# Antibody Fv design against a tail tube protein

The target is the tail tube GTA-gp10-like protein from Defluviimonas denitrificans.

Target sequence: MASFFREIMIAWKGVDYPVTASMRLLQRIESRGISLPSMVTNILRGEAQTSHMAYALWVLLVSAGADGVTEEEIYAVLMGASPEEIGPLRDGLILALSPAEIDGKKTDASD

Starting Fv, with the heavy chain (HC) and light chain (LC) each numbered sequentially: VH: QVQLVESGGGLVKPGGSLRLSCVSSGFTIENVIMSWVRQAPGGGLEWVANIIVVLDETYYVDSVKGRFTSSRDNTKNSLFLQLNSLRAEDTGIYYCTRIGEFSDNWGQGTLVTVSS VL: DVVLTQSPLSLPVILGQPASISCRSSQSLLSSNGDTMLNWFQQRPGQSPRRLIYKASNRDSGVPERFSGSGSGTDFTLEISRVEAEDVGIYYCMQYLDFRYTFGQGTKVEIK

This is the structural model for those sequences.
């Protein structure tokens, strides 16, 4: 396994951007006080703060070459969008921030 | 549009095994928490397992730990639950479900009967 | 594990009248992010369950306005403002404070 992070496509305004997280990008997201393990689980549970999602998406999209996109623009889409419009952004963010397949740890096997 | 279809239930003797399947469409199972929920005849709902595919994590109710094991096939968008060492109290309808942020989806259920 | 206790377990109702179901949790269901991690489900006879309320007070899409959820901490209530014949079934509260869920025992709603 040469890479911890997967490469995925995130669609923004009809354009697919190839996104691969890196330690530098993750540290930038974390500088806002966002816990990355918690972010994925919070998104899955419907607890993620819209501002955190917008910032993380902004960092990733800009790194993938999305010129002119702003954090505020992404926030506005997330706040005003229907579930159908939010879904692809949410799904892309989950996958982009999740580790690539690594031999798993057992969470409940130790009883 | 979202569909969950369970299968694999049946009649088995105590100590036997069954493998339940849940075939999903309309969403990708990697992007949600998938759950198994069962209901004994005339009884209430009981949570059995949660599977977080993207994190490769599973959680089980204590009464089934060591006997039930979840697996998946992402290429078929399918989830599986292997039921081993079955007991009479495992009898019930087993639902595959996605209890999501904005909506929930449940299959029709598959009946497991454990009887001597 | 978190224990959810519903009351009553059997609720005979009169059409057009209000109905109320209680759910009490053995511990607070408030998450560290400020959300209340409690859902309400309805199971009509012969059908799979369906969610009515999420995060204690939010109605799912397509759920009639006569259903409302309230409460915080450990005490929660599902209300039906005007019971209709289609509301017959069993109602469950469910907690999802972490990745191990639990259901209440269920409340069977029947027309008198």
């Amino acid at each position: 396994m040469a890479s911890f992070f997967r490469e995925i496509m995130i669609a923004w305004k009809g354009v697919d951007y190839p996104v691969t997280a890196s330690m530098r990008l993750l540290q930038r997201i974390e500088s806002r006080g966002i816990s990355l393990p918690s972010m994925v689980t919070n998104i899955l549970r419907g607890e993620a703060q819209t501002s955190h999602m917008a910032y993380a998406l902004w960092v990733l999209l800009v790194s993938a070459g999305a010129d002119g996109v702003t954090e505020e623009e992404i926030y506005a889409v997330l706040m005003g969008a229907s579930p159908e419009e939010i879904g692809p952004l949410r799904d892309g963010l989950i996958l982009a921030l999740s580790p690539a397949e690594i031999d798993g740890k057992k969470t409940d096997a130790s009883d | 549009q979202v569909q969950l279809v369970e299968s694999g239930g049946g009649l088995v003797k105590p100590g036997g095994s069954l493998r339940l399947s849940c075939v999903s469409s309309g969403f990708t199972i990697e992007n949600v928490i998938m759950s198994w929920v069962r209901q004994a005849p005339g009884g209430g709902l009981e949570w059995v397992a949660n599977i977080i595919v993207v994190l490769d994590e599973t959680y089980y109710v204590d009464s089934v730990k060591g006997r039930f094991t979840s697996s998946r096939d992402n290429t078929k968008n399918s989830l599986f639950l292997q039921l081993n060492s079955l007991r009479a109290e495992d009898t019930g309808i087993y639902y595959c479900t996605r209890i999501g942020e904005f909506s929930d989806n449940w299959g029709q259920g598959t009946l497991v009967t454990v009887s001597s | 594990d978190v224990v959810l206790t519903q009351s009553p377990l059997s609720l005979p109702v009169i059409l057009g009248q209000p109905a109320s179901i209680s759910c009490r949790s053995s511990q607070s269901l408030l998450s560290s992010n400020g959300d209340t991690m409690l859902n309400w489900f309805q199971q009509r006879p012969g059908q799979s369950p369906r969610r009515l309320i999420y995060k204690a007070s939010n109605r799912d899409s397509g759920v009639p306005e006569r259903f409302s959820g309230s409460g915080s901490g450990t005490d929660f209530t599902l209300e039906i403002s005007r019971v209709e014949a289609e509301d017959v079934g069993i109602y469950y509260c469910m907690q999802y404070l972490d990745f191990r869920y639990t259901f209440g025992q269920g409340t069977k709603v029947e027309i008198k």

All structures and binding changes described here are computational predictions, not experimental observations.

## CDR-H3 and CDR-H1 beside target R90 and D91

Round 1 tests HC E101Q in CDR-H3, where the glutamate lies against target G46 and forms a salt bridge with target R90. Compared with the starting design, the variant is predicted to bind far more weakly. It yields no reliable pose, so its contacts are unknown. Glutamine keeps the shape but removes the charge, which suggests that the starting interface depends on that charge.

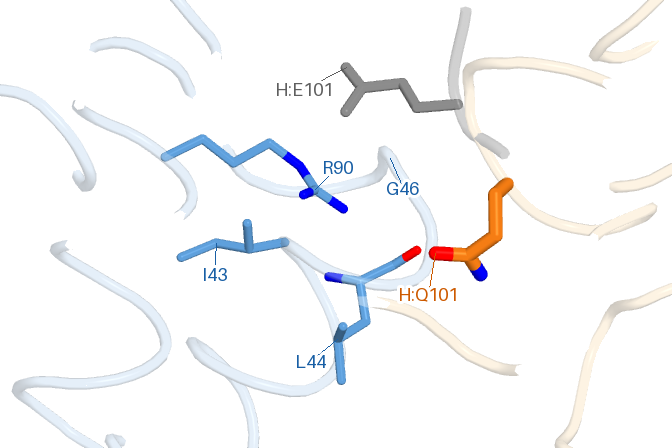
HC E101Q is overlaid on the earlier pose, with the old side chain in gray, the new one in orange, and target I43, L44, G46 and R90 in blue. The close-ups each come from a single predicted structure, whose polar contacts are dashed; only those that persist from model to model count as bonds in the text.

Round 2 makes HC N31A in CDR-H1, replacing an asparagine that rests against target D91. In predicted binding, the advantage goes to the variant by a wide margin, and it becomes the best design so far. The alanine touches target D91 and L95, and its backbone hydrogen-bonds to target R90. HC T28 now reaches target L95 and HC R98 pairs with target D91, while the HC E101 salt bridge and two LC hydrogen bonds disappear. A small nonpolar residue probably lets the loop sit better against this helix.

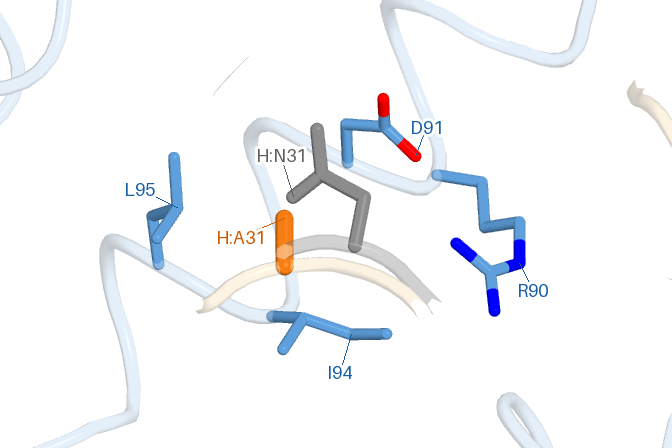
HC N31A is shown with target R90, D91, I94 and L95.

## The first CDR of each chain

Round 3 tests LC N33D in CDR-L1, where the asparagine contacts target E47 and hydrogen-bonds to the backbone of target A48. In silico, the mutation should lower affinity, and it is dropped. The aspartate stays against E47 without the hydrogen bond, and LC F99 loses contact with target L44. The likely cost is trading a hydrogen-bond donor for a negative charge beside a glutamate.

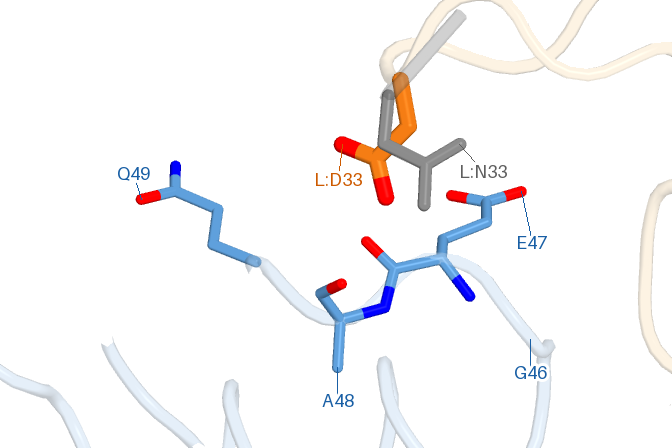
LC N33D is shown with target G46, E47, A48 and Q49.

Round 4 makes HC V32L in CDR-H1, at a valine that only grazes target L44, R90 and D91. In this model, the mutation appears to leave the Fv far worse at binding, so valine stays. Leucine brushes D91 alone, and three contacts gained in round 2 vanish, including the HC R98 salt bridge. The larger side chain may disturb how the loop sits.

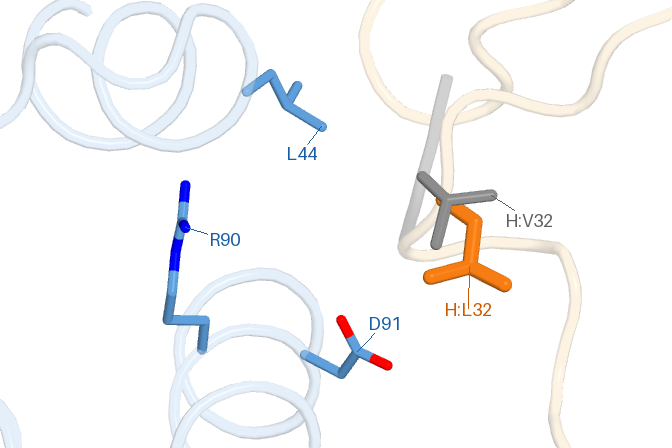
HC V32L is shown with target L44, R90 and D91.

## CDR-H3 and CDR-L2 along the helix from target P83

Round 5 introduces HC S103Y in CDR-H3, where the serine has no lasting target contact. Predicted affinity stands above that of the best design so far, and the mutation is carried forward with HC N31A. The tyrosine lies against target G87 and D91, hydrogen-bonding to D91 and to the G87 backbone, and HC F102 also reaches G87. Glycine leaves a helix surface exposed, which probably suits a broad ring with a polar tip.

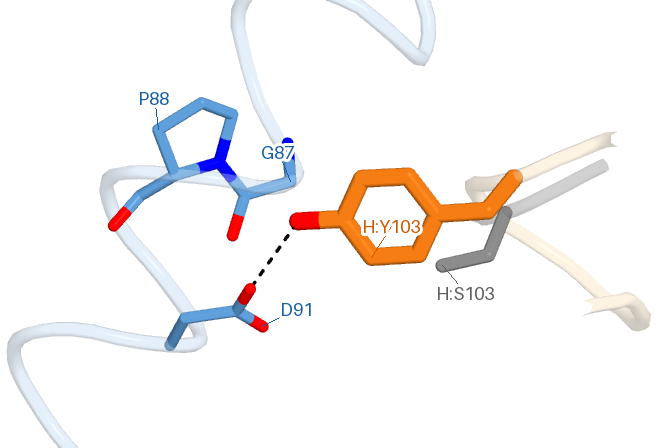
HC S103Y is shown with target G87, P88 and D91.

Round 6 tests HC F102D next door, where the phenylalanine covers target P83, I86, G87 and R90. The variant and the best design so far are predicted to bind about equally, so phenylalanine stays. Aspartate loses I86 but keeps the other three contacts and forms a salt bridge with R90. The new charge pair may offset the lost hydrophobic packing.

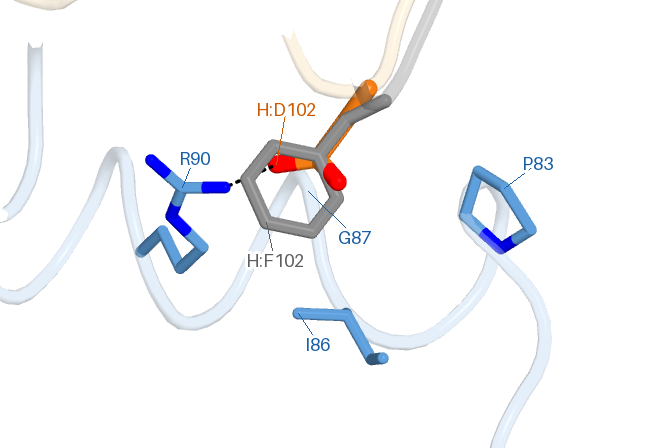
HC F102D is shown with target P83, I86, G87 and R90.

Round 7 makes LC S61A in CDR-L2, at a serine that just reaches target E84. Computed binding is roughly a tie, and the mutation is not kept. Alanine makes the same faint contact, suggesting that the hydroxyl contributes little.

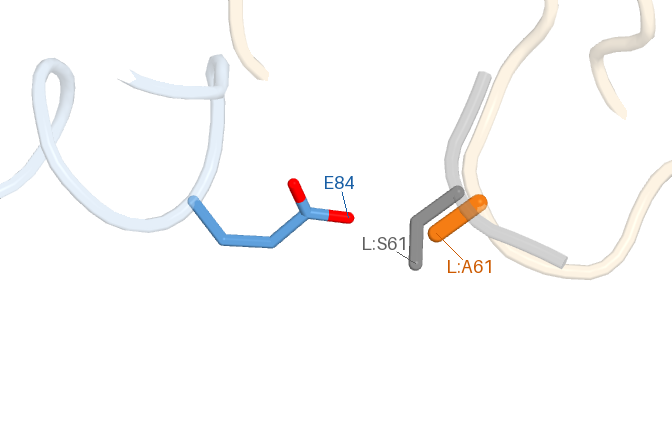
LC S61A is shown with target E84.

## CDR-H1 around target L95

Round 8 tests HC A31Y, replacing the alanine that sits against target D91 and L95. In silico, this should lower affinity sharply, and alanine is retained. Tyrosine touches both residues and adds target I94, but the pose shifts and HC T28 loses L95. The ring seems too bulky to fit without moving the binder.

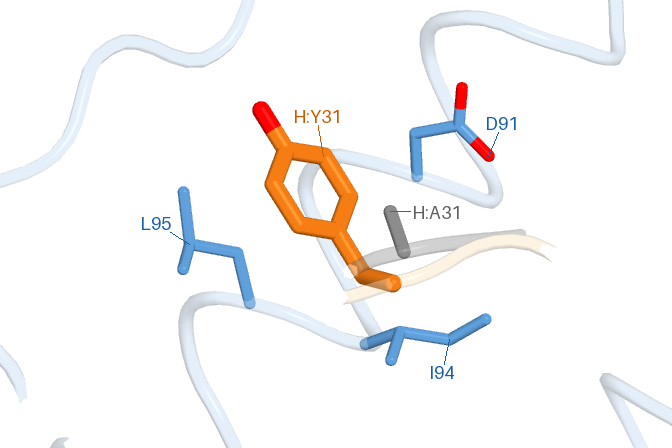
HC A31Y is shown with target D91, I94 and L95.

Round 9 makes HC E30Y, at a CDR-H1 glutamate that forms a salt bridge with target R6. In this model, the Fv appears no better or worse at binding, and the mutation is set aside. Tyrosine gives up the bridge to lie against target L95 and S98, while HC A31 gains target I94. These changes plausibly cancel out.

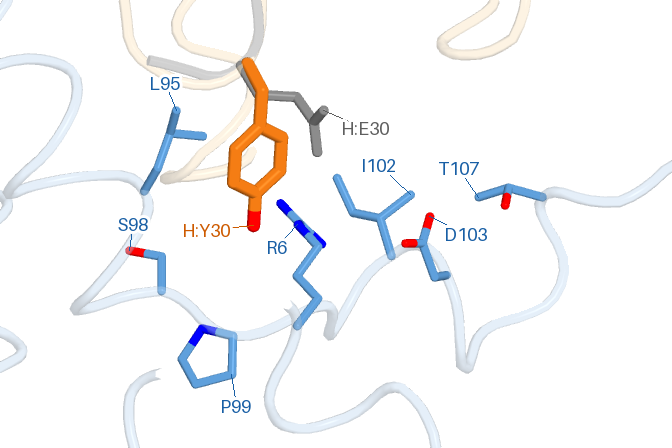
HC E30Y is shown with target R6, L95, S98, P99, I102, D103 and T107.

Round 10 tests HC A31N, restoring the original residue where alanine meets target D91 and L95. Predicted affinity stands far below that of the best design so far, so alanine stays. Asparagine contacts target D91 and I94 and hydrogen-bonds to the D91 backbone. However, neither it nor HC T28 holds L95, and the HC R98 salt bridge breaks. Together with round 8, this suggests that small size matters more here than an extra interaction.

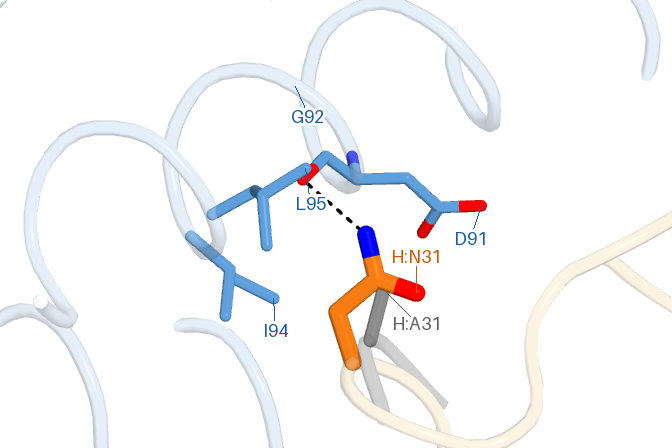
HC A31N is shown with target D91, G92, I94 and L95.

Round 11 makes HC E30I, again replacing the glutamate paired with target R6. The variant is predicted to bind more tightly and becomes the best design so far. Isoleucine trades the salt bridge for contacts with target L95, I102 and D103. HC A31 gains target I94, and framework residue HC S71 meets target T107 and D108. A compact, branched side chain may fit between L95 and I102 better than tyrosine, which makes no steady contact with I102.

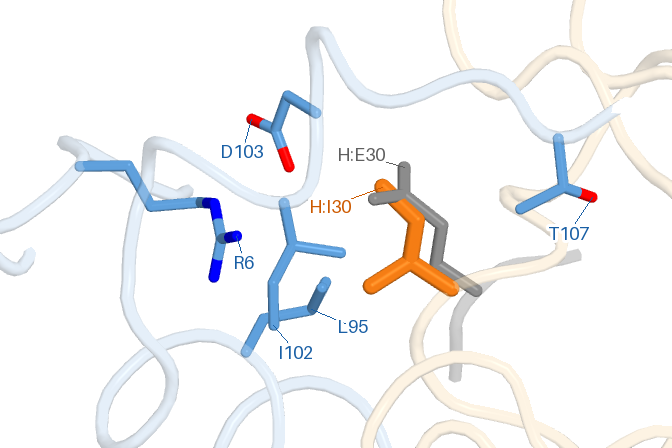
HC E30I is shown with target R6, L95, I102, D103 and T107.

## Contacts near target R45 and P83

Round 12 tests HC E101N, at a CDR-H3 glutamate that now only skims target G46. Predicted binding is about even, and glutamate stays. Asparagine hydrogen-bonds to the backbone of target L44. Removing the charge probably costs less than in round 1 because the salt bridge to target R90 is already gone, although both the replacement and the surrounding design differ between these rounds.

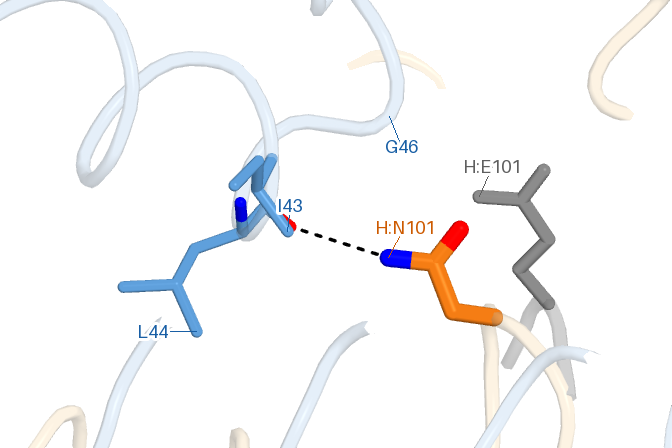
HC E101N is shown with target I43, L44 and G46.

Round 13 makes LC Y54D, at a framework tyrosine resting on target P83. In silico, this should leave affinity about unchanged, and it is not adopted. Aspartate makes no consistent target contact, and HC I52 loses target L44. The contacts do not explain why these losses are tolerated.

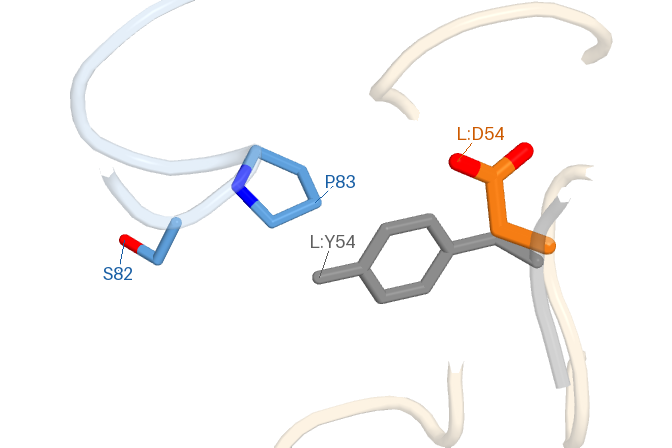
LC Y54D is shown with target S82 and P83.

Round 14 tests LC L97I in CDR-L3, where the leucine lightly brushes target R45 and E47. The modelled Fv appears neither better nor worse at binding, so leucine stays. Isoleucine grazes only E47, and HC N74 loses its packing against target K105. A conservative swap at such a marginal contact probably changes little.

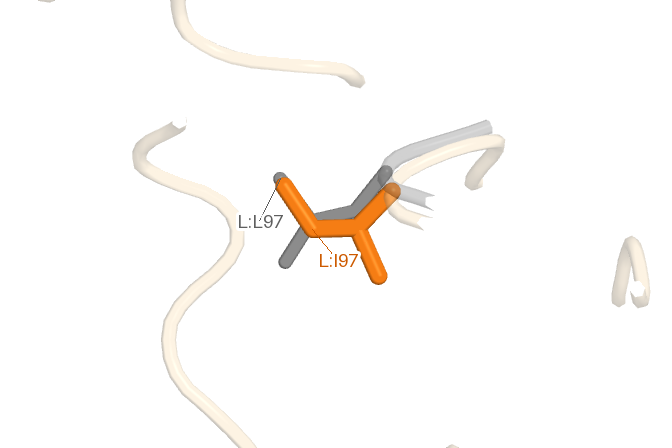
LC L97I is shown with no target residue near enough to draw.

Round 15 makes LC F99L in CDR-L3, where the ring lies against target L44 and R45. Predicted affinity stands about level with that of the best design so far, and phenylalanine is kept. Leucine holds only R45, but HC V54 picks up L44 and HC E57 forms a salt bridge with R45, which may compensate.

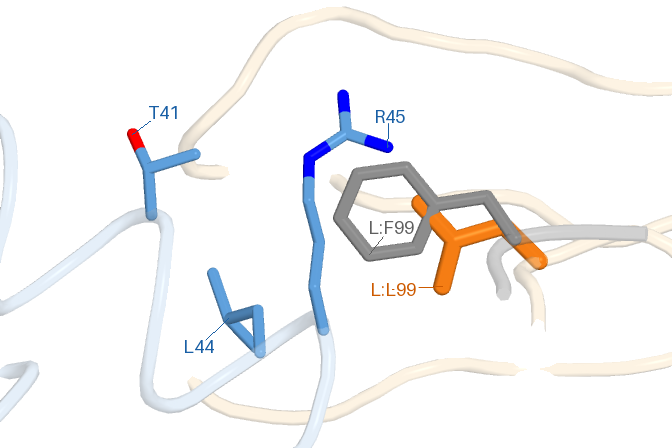
LC F99L is shown with target T41, L44 and R45.

## The interface as a whole

The best design overall is HC E30I/N31A/S103Y with an unchanged LC. It is predicted to bind far better than the start, and its interface is modelled with confidence.

Final sequence: VH: QVQLVESGGGLVKPGGSLRLSCVSSGFTIIAVIMSWVRQAPGGGLEWVANIIVVLDETYYVDSVKGRFTSSRDNTKNSLFLQLNSLRAEDTGIYYCTRIGEFYDNWGQGTLVTVSS VL: DVVLTQSPLSLPVILGQPASISCRSSQSLLSSNGDTMLNWFQQRPGQSPRRLIYKASNRDSGVPERFSGSGSGTDFTLEISRVEAEDVGIYYCMQYLDFRYTFGQGTKVEIK

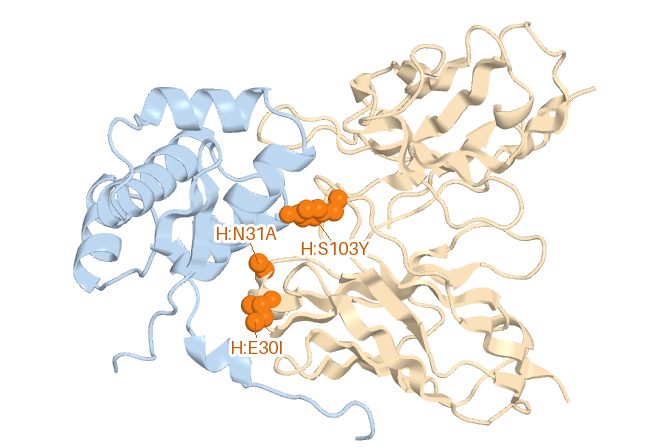
The final complex shows the target in pale blue and the binder in pale orange, with the HC E30I/N31A/S103Y side chains as orange spheres.

The predictions favor close HC packing along the target helix from P83 to L95. That means a branched hydrophobic residue at HC 30, a small one at HC 31, and a ring that can hydrogen-bond at HC 103. HC 102 accepts either phenylalanine or an aspartate paired with target R90. In the final model, HC I33, I52 and L55 also surround target L44, and the framework from HC S71 to T75 runs along target I102 to A109, though no mutation tests these positions.

The predictions argue against enlarging HC A31 or V32 and against an acid at LC 33, beside target E47. The charge on HC E101 seems worth keeping wherever it pairs with target R90. The substitutions tried at LC 54, 61, 97 and 99 are tolerated but offer no predicted gain.